Binding a nanobody to KWG Leptospira from Moraxella

The site on KWG Leptospira, a protein sequence from Moraxella that may represent a single domain, posed a mixed chemical problem. Exposed aromatic rings lay among charged side chains, so a binder had to cover greasy surface without stranding charges away from water. All structures and binding effects described here were inferred by computation, and none was measured.

Target sequence: MKIRISLNGEWRQLKKDGKYGVINKTGKVLIPFEYDSYLFPIAKGIFMIEVNGKYGAISDDGRVLIPIQYDFISEFYHDVAKVELNGETFYIDKQGNRLP

Starting nanobody: QVQLQESGGGLVQPGGSLRLSCAASGRISNIYRMSWFRQAPGKEREFVAVAFRVEGGTFYADSVQGRFTVSRDDAKNTVYLQMNSLKPEDTAVYYCAIVADSSDPRSKHYWGQGTQVTVSS

Backbone model:
């Protein structure tokens, strides 16, 4: 098992059996070990998640906010993220709603 | 063509400091995040630090928290890694990586060639 990323001292991001997840400082699993890449934060309390080259977002309480479906997701800037899906580029909010 | 060039690596004694730089060149329109990774011999590449665009903040691996500082200069498309209180376990090749828009719409992920950091007495 390989030890990875601590975010702001409250959480520890770990790799277990080739999958990434997050535990809190008491060892409770906040984000299950199901993801293929580092869970980079993309907004306060929101992490990027990736499985098989598709991207989504999960909150630090373990709820998937943006389903894993995008070929690319940016960080949130002014509450908006850019995404790509099947060659189309568009924008979404923190709840995953497509914006005009 | 987007190119990343790391610099600033070298040999340093334990407790010492180094500052790494990575400049991105080419036709780049947006750099969403700039990151540092490292790879020691016989080990998998591991995350070190990330700097997001404006107000997105910075994040660090546990092993470097409090000792390393990542920053970016968007006018120069450059990311820095200030490494203080260096330990022998920090010995690795350090790679910068960016996620950015460029003239190539099929590629957003770019990696540098790496710079060696050796911490030894």
């Amino acid at each position: 098992m390989k030890i990875r990323i601590s975010l702001n001292g409250e959480w520890r991001q770990l790799k277990k059996d080739g999958k990434y997840g997050v535990i809190n400082k008491t060892g409770k699993v906040l984000i299950p070990f199901e993801y293929d890449s580092y869970l980079f934060p993309i907004a306060k309390g929101i992490f990027m998640i990736e499985v098989n080259g598709k991207y989504g977002a999960i909150s630090d309480d373990g709820r998937v906010l943006i389903p894993i479906q995008y070929d690319f997701i940016s960080e949130f800037y002014h509450d908006v993220a850019k995404v790509e899906l099947n060659g189309e580029t568009f924008y979404i909010d923190k709840q995953g709603n497509r914006l005009p | 063509q987007v190119q990343l060039q790391e610099s600033g690596g070298g040999l340093v004694q334990p407790g010492g400091s180094l500052r790494l730089s990575c400049a991105a060149s080419g036709r780049i329109s947006n750099i969403y995040r700039m990151s540092w990774f490292r790879q020691a011999p016989g080990k998998e590449r591991e995350f070190v630090a990330v700097a997001f665009r404006v107000e997105g903040g910075t994040f660090y691996a546990d092993s470097v928290q409090g000792r390393f500082t990542v920053s970016r200069d968007d006018a120069k498309n450059t990311v820095y890694l200030q490494m203080n209180s260096l330990k022998p376990e920090d010995t690795a090749v350090y790679y910068c990586a960016i996620v950015a828009d460029s003239s190539d719409p099929r590629s957003k992920h770019y990696w540098g060639q790496g710079t060696q950091v050796t911490v030894s007495s």

Numbering ran sequentially along each chain, without an antibody scheme. At the start, the nanobody's framework and CDR2 covered target Tyr38, Phe40 and Pro41, while CDR1 and CDR3 met target Phe72, Lys82 and Glu84. A script made swaps in the nanobody, always on the running best, which began as the starting design.

1. Lys108Val + His109Tyr, both in CDR3, ranked worse than the start. Lys108 had rested against target Phe72 and formed a salt bridge with target Glu84, while His109 only grazed target Tyr55. Valine offered neither the reach nor the charge of lysine, a plausible cost, but the variant could not be placed reliably on the target.

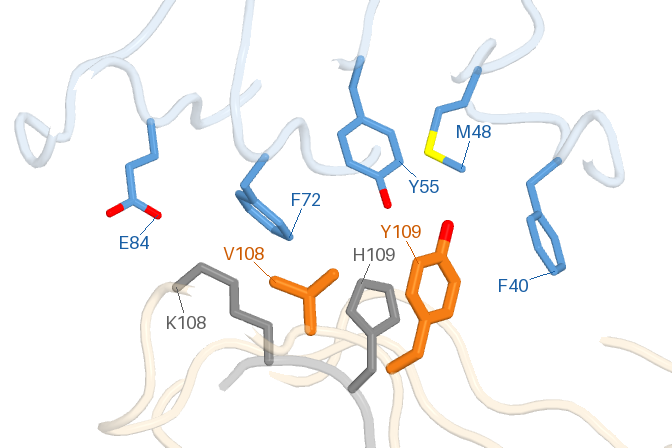
Lys108Val + His109Tyr near target Tyr55, Phe72 and Glu84, with old side chains gray, new ones orange and target residues blue. Here and below, any dashes link polar atoms that lie close in one sampled model; only those that persist from model to model count as bonds in the text.

2. Tyr32Pro + Phe52Tyr was predicted to bind more weakly. In CDR1, Tyr32 had lain against target Phe72, Ser74 and Lys82, hydrogen bonding to the lysine. In CDR2, Phe52 had met target Pro41 and Glu75. No dependable binding geometry emerged, so either the lost ring at 32 or the added hydroxyl at 52 could have been responsible.

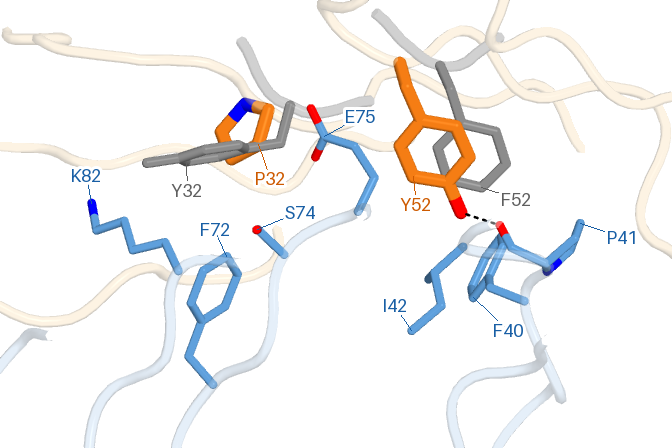
Tyr32Pro + Phe52Tyr beside target Pro41, Phe72, Glu75 and Lys82.

3. Tyr32Asp + Arg53Lys gave a poorer predicted binder, with an uncertain placement. Arg53 in CDR2 had only brushed target Glu75 and Tyr77, and lysine kept its charge. Suspicion therefore fell more on position 32, where aspartate might attract target Lys82 but could not cover target Phe72 as a ring did.

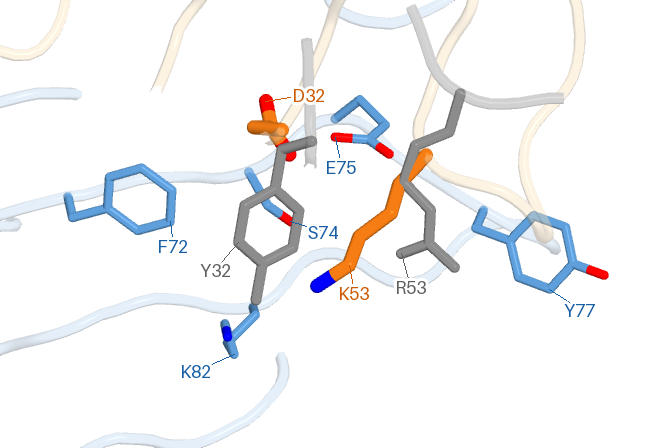
Tyr32Asp + Arg53Lys with target Phe72, Glu75, Tyr77 and Lys82.

4. Tyr32Phe + Arg33Lys + Phe52Leu + Lys108His ranked worse. The swaps removed the hydroxyl of Tyr32, altered the side chains touching target Met48 and Pro41, and replaced the partner of target Glu84 with a mostly neutral histidine. The new contacts could not be trusted, and the four effects could not be separated.

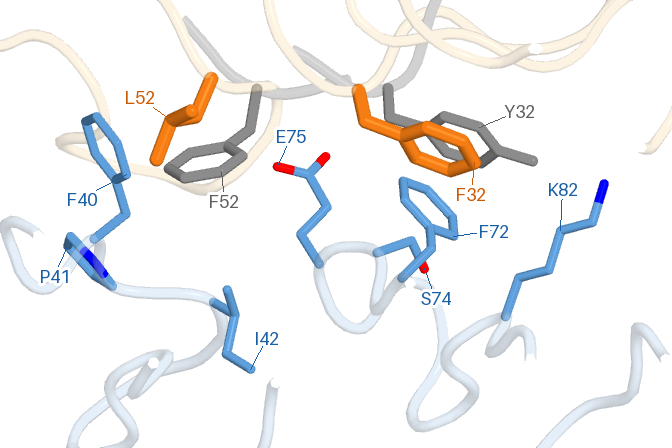
Tyr32Phe + Phe52Leu among target Pro41, Phe72, Glu75 and Lys82.

5. With Tyr32Lys + Phe59Leu, predicted binding weakened. Phe59 in CDR2 had covered target Leu7 and Pro41, and leucine offered less surface. Lysine at 32 may also have been repelled by target Lys82, although no clear binding mode was available to check this.

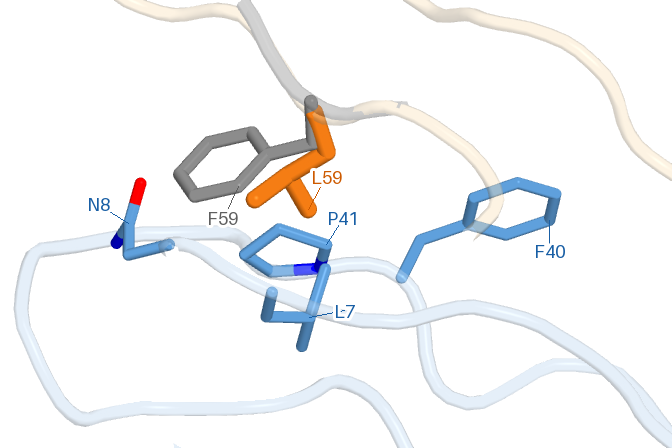
Phe59Leu near target Leu7, Asn8, Phe40 and Pro41, with the variant laid onto the earlier pose.

6. Tyr32Lys + Arg53Ile + Phe59Met + His109Trp was a poorer predicted binder, leaving the start as the running best. The rings at 32 and 59 were again gone, and the variant's position was unresolved. Greasier side chains at the marginal contacts, 53 and 109, apparently did not compensate.

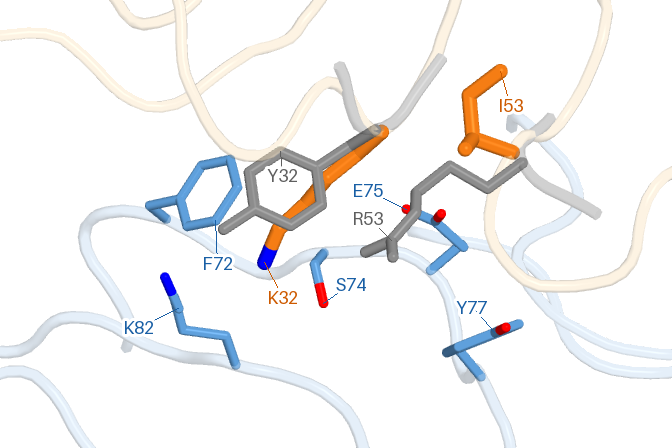
Tyr32Lys + Arg53Ile near target Phe72, Glu75, Tyr77 and Lys82, with the variant laid onto the earlier pose.

7. Glu55Thr + Gly57Asn + Arg106Phe ranked better and became the running best. None of the old residues had made a steady contact. In CDR2, Thr55 now sat against target Glu75 and hydrogen bonded to it, including through backbone, while Asn57 skimmed the same residue. Phe106 in CDR3 found no lasting partner.

Exchanging an acid for a hydrogen bond donor near a target carboxylate plausibly helped, though that swap was not tested alone. The nanobody also shifted, and its Tyr32, Phe47 and Asp62 lost packing with target Ser74, Ile5 and Ser6, respectively.

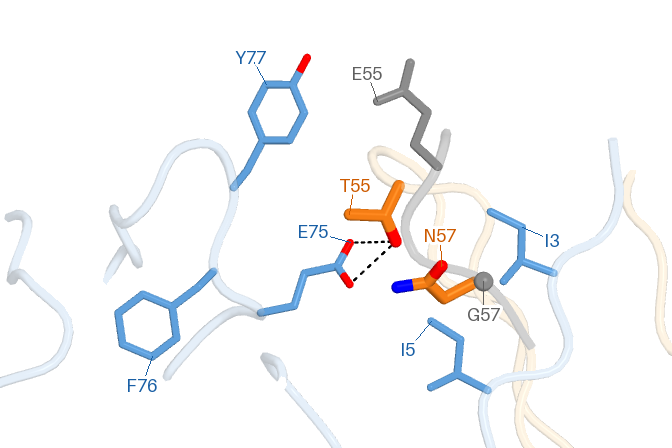
Glu55Thr + Gly57Asn near target Ile5, Glu75 and Tyr77, with the old binder laid onto the new pose.

8. Tyr32Ser + Phe52Ile + Asn57Pro was predicted to bind far more weakly than the running best. It gave up one ring against target Phe72 and Lys82 and another against target Phe40 and Glu75. Proline may also have strained CDR2, but the modelled complex was too uncertain to tell.

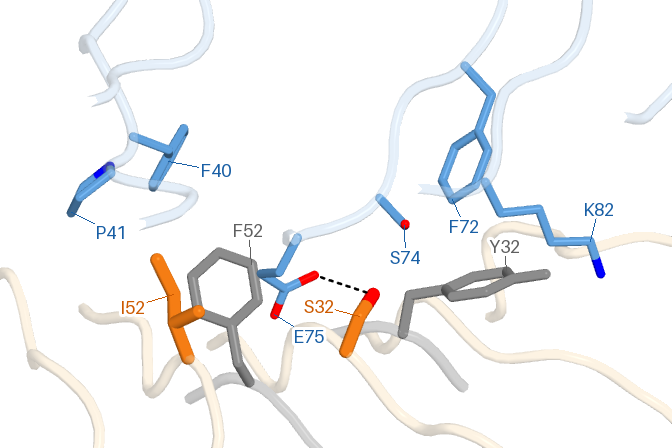
Tyr32Ser + Phe52Ile with target Phe40, Phe72, Glu75 and Lys82.

9. Val54Leu + Val99Asn ranked far better, and both swaps were carried forward. Leu54 in CDR2 kept valine's contact with target Tyr77 and added a backbone hydrogen bond to target Glu75. Asn99 in CDR3 touched target Phe72 more lightly than valine had, while the nanobody's Arg33 gained a hydrogen bond to the backbone of target Ile73. The new polar bonds may have outweighed the lost packing.

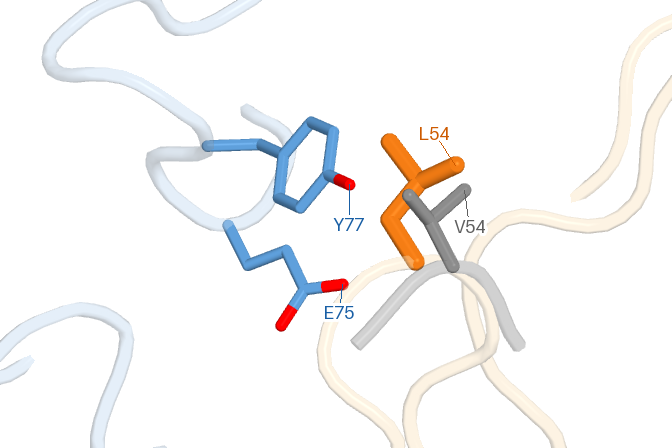
Val54Leu beside target Glu75 and Tyr77.

10. Arg33Tyr + Phe59Tyr made a far poorer predicted binder. Tyr33 still met target Phe40 but lost arginine's contact with target Met48 and its bond to the Ile73 backbone. Tyr59 kept target Pro41 but lost target Trp11. The nanobody moved, separating its Tyr32 from target Lys82 and its Glu44 from target Lys15. A rigid ring probably could not reproduce arginine's long reach, though the swap at 59 may have contributed.

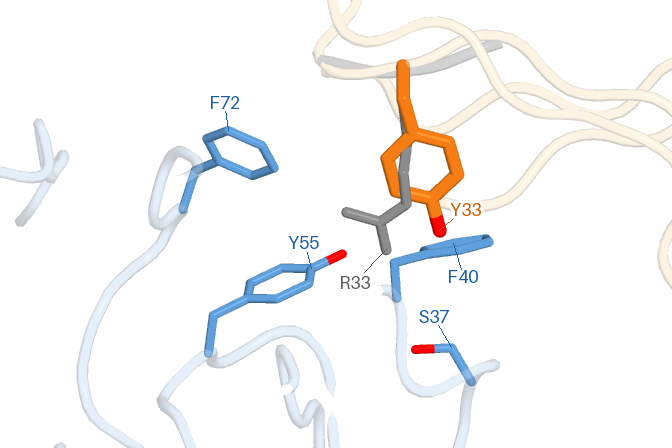
Arg33Tyr near target Phe40, Tyr55 and Phe72, with the old binder laid onto the new pose.

11. Lys108Arg + His109Lys was predicted to bind more tightly and took over as the running best. By this stage, Lys108 only leaned on target Phe72, and His109 had no steady partner. Arg108 kept that packing and formed a salt bridge with target Glu84, while Lys109 paired with target Glu50. Long, positive side chains seemed well matched to these two acids.

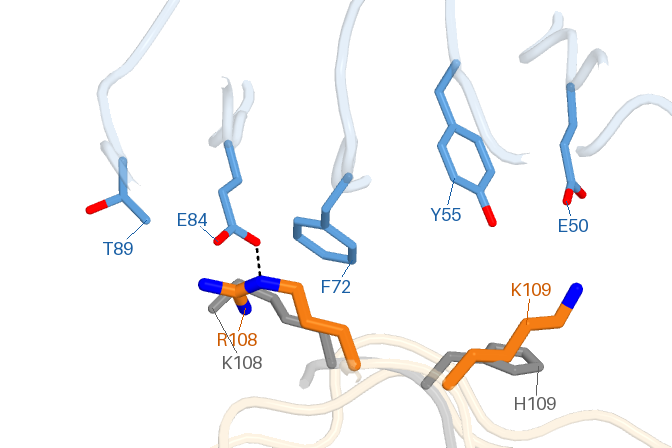
Lys108Arg + His109Lys with target Glu50, Tyr55, Phe72 and Glu84.

12. Val50Leu + Leu54Ile ranked far worse. The local contacts did not explain it, since position 50 still met target Phe40 and position 54 still engaged target Glu75 and Tyr77. However, the nanobody shifted: Arg33 and Phe52 left target Phe40, and Phe59 left target Trp11, although framework Phe47 gained contacts with target Ile5 and Tyr38. The larger leucine at 50 may have crowded its neighbours away.

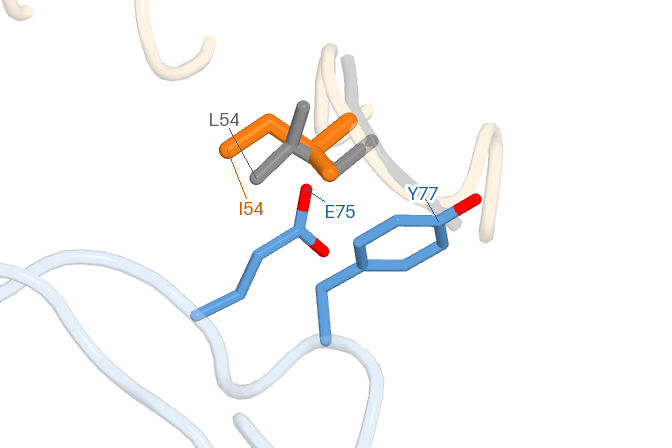
Leu54Ile beside target Glu75 and Tyr77.

13. Leu54Ile + Ser102Gly + Pro105Gly + Ser107Ala gave a better predicted binder, and all four swaps were kept. Ile54 stayed against target Tyr77 but let go of target Glu75. The three CDR3 positions had lacked steady contacts. Now Ala107 nestled against target Phe72 and made a backbone hydrogen bond to target Glu84, which Gly105 grazed, while Gly102 remained free.

In the shifted complex, the nanobody's Phe37 reached target Tyr38, Asn57 reached target Leu7, and Thr58 bonded backbone to backbone with target Ile5. In exchange, Arg33, Phe52 and Arg108 lost packing with target Met48, Ile42 and Phe72, respectively. A more flexible CDR3 may have allowed this resettling. Isoleucine at 54 was tolerated here, which pointed toward Val50Leu as the problem in variant 12.

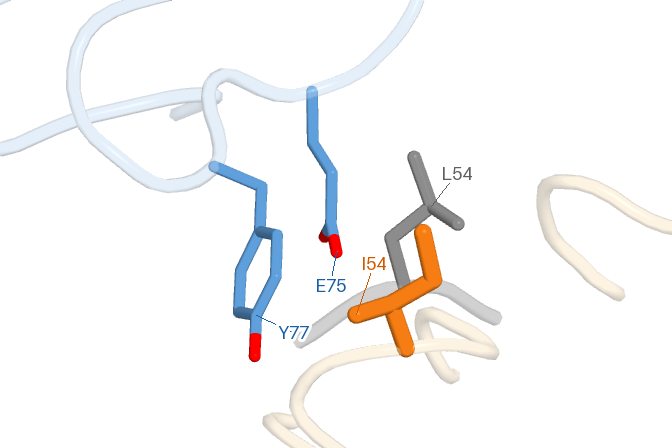
Leu54Ile with target Glu75 and Tyr77.

14. With Arg33Lys + Gly56Arg, predicted binding was far weaker. Arg33 had covered target Phe40 and bonded to the target's Ile73 backbone, which the shorter lysine may have been unable to do. Gly56 in CDR2 had lain just against target Arg4 and Ile5, where arginine risked crowding and repulsion. No trustworthy placement emerged to distinguish these explanations.

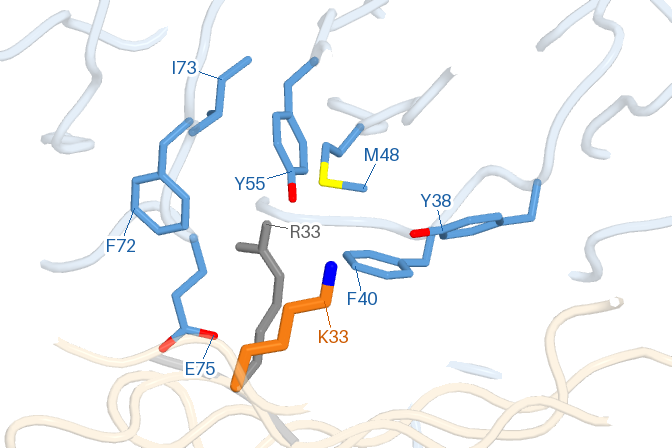
Arg33Lys near target Phe40, Met48 and Ile73, with the variant laid onto the earlier pose.

15. Gly56Asp + Thr58Ser + Ala107Asn ranked far worse and had no well-defined binding mode. Thr58 had paired its backbone with those of target Ile5 and Leu7, and serine may have supported that extended shape less well. Larger residues at 56 and at 107, beside target Phe72, may also have lacked room.

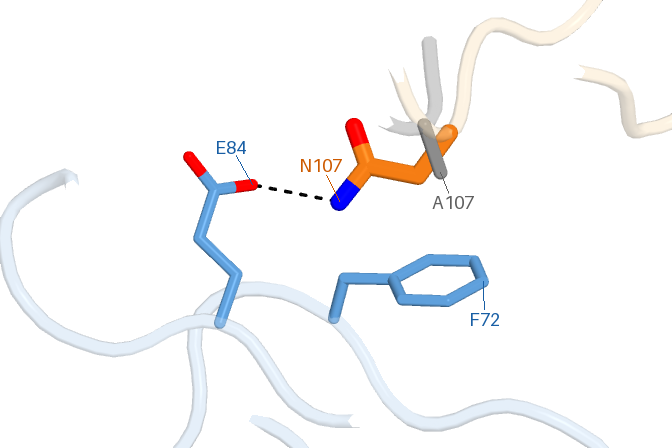
Ala107Asn beside target Phe72 and Glu84.

16. Gly56Lys + Asp101Glu + Phe106Pro was predicted to bind far more weakly. Lys56 found no steady partner, Glu101 preserved the salt bridge to target Lys82, and Pro106 kept target Glu84 but lost target Gly87. Elsewhere, Thr58 lost its backbone bonds to target Ile5 and Leu7, and Tyr32 its packing against target Lys82. Regained contacts with target Met48, Lys15 and Ile42 did not make up for this. Replacing Gly56 may have distorted CDR2, consistent with variants 14 and 15, though it was never changed alone.

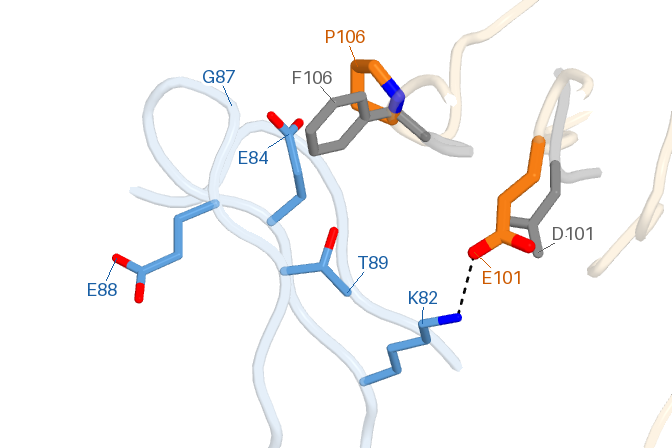
Asp101Glu + Phe106Pro with target Lys82, Glu84 and Gly87.

The overall best was variant 13, which also inherited swaps from variants 7, 9 and 11. It ranked far better than the start, and its interface was predicted with confidence. Its net changes were Val54Ile + Glu55Thr + Gly57Asn + Val99Asn + Ser102Gly + Pro105Gly + Arg106Phe + Ser107Ala + Lys108Arg + His109Lys.

Final nanobody: QVQLQESGGGLVQPGGSLRLSCAASGRISNIYRMSWFRQAPGKEREFVAVAFRITGNTFYADSVQGRFTVSRDDAKNTVYLQMNSLKPEDTAVYYCAINADGSDGFARKYWGQGTQVTVSS

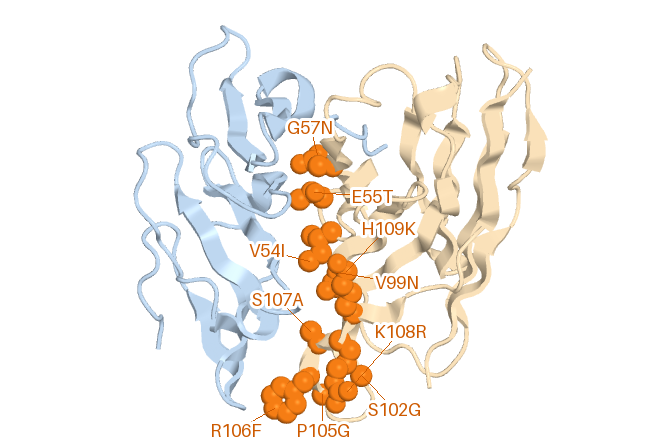
The whole final complex, with the target pale blue, the binder pale orange and side chains that differ from the start as orange spheres.

The predictions favored a binder that covered the target's rings. Its Phe37, Phe47, Val50, Phe52 and Phe59 spread over the patch around target Tyr38 and Phe40, Tyr32 and a small Ala107 met target Phe72, and an aliphatic residue at 54 met target Tyr77. Around that core they favored matched polar partners: Arg33 for the backbone of target Ile73, Thr58 for the backbones of target Ile5 and Leu7, Asn99 for target Tyr55, acids at 62 and 101 for target Arg12 and Lys82, and Lys109 for target Glu50.

Because swaps always came in groups, the cautions remained inferences. The predictions disfavored variants that replaced Tyr32, Arg33, Phe52 or Phe59, enlarged Val50, removed the positive charge at 108, or put a charged side chain in place of Gly56.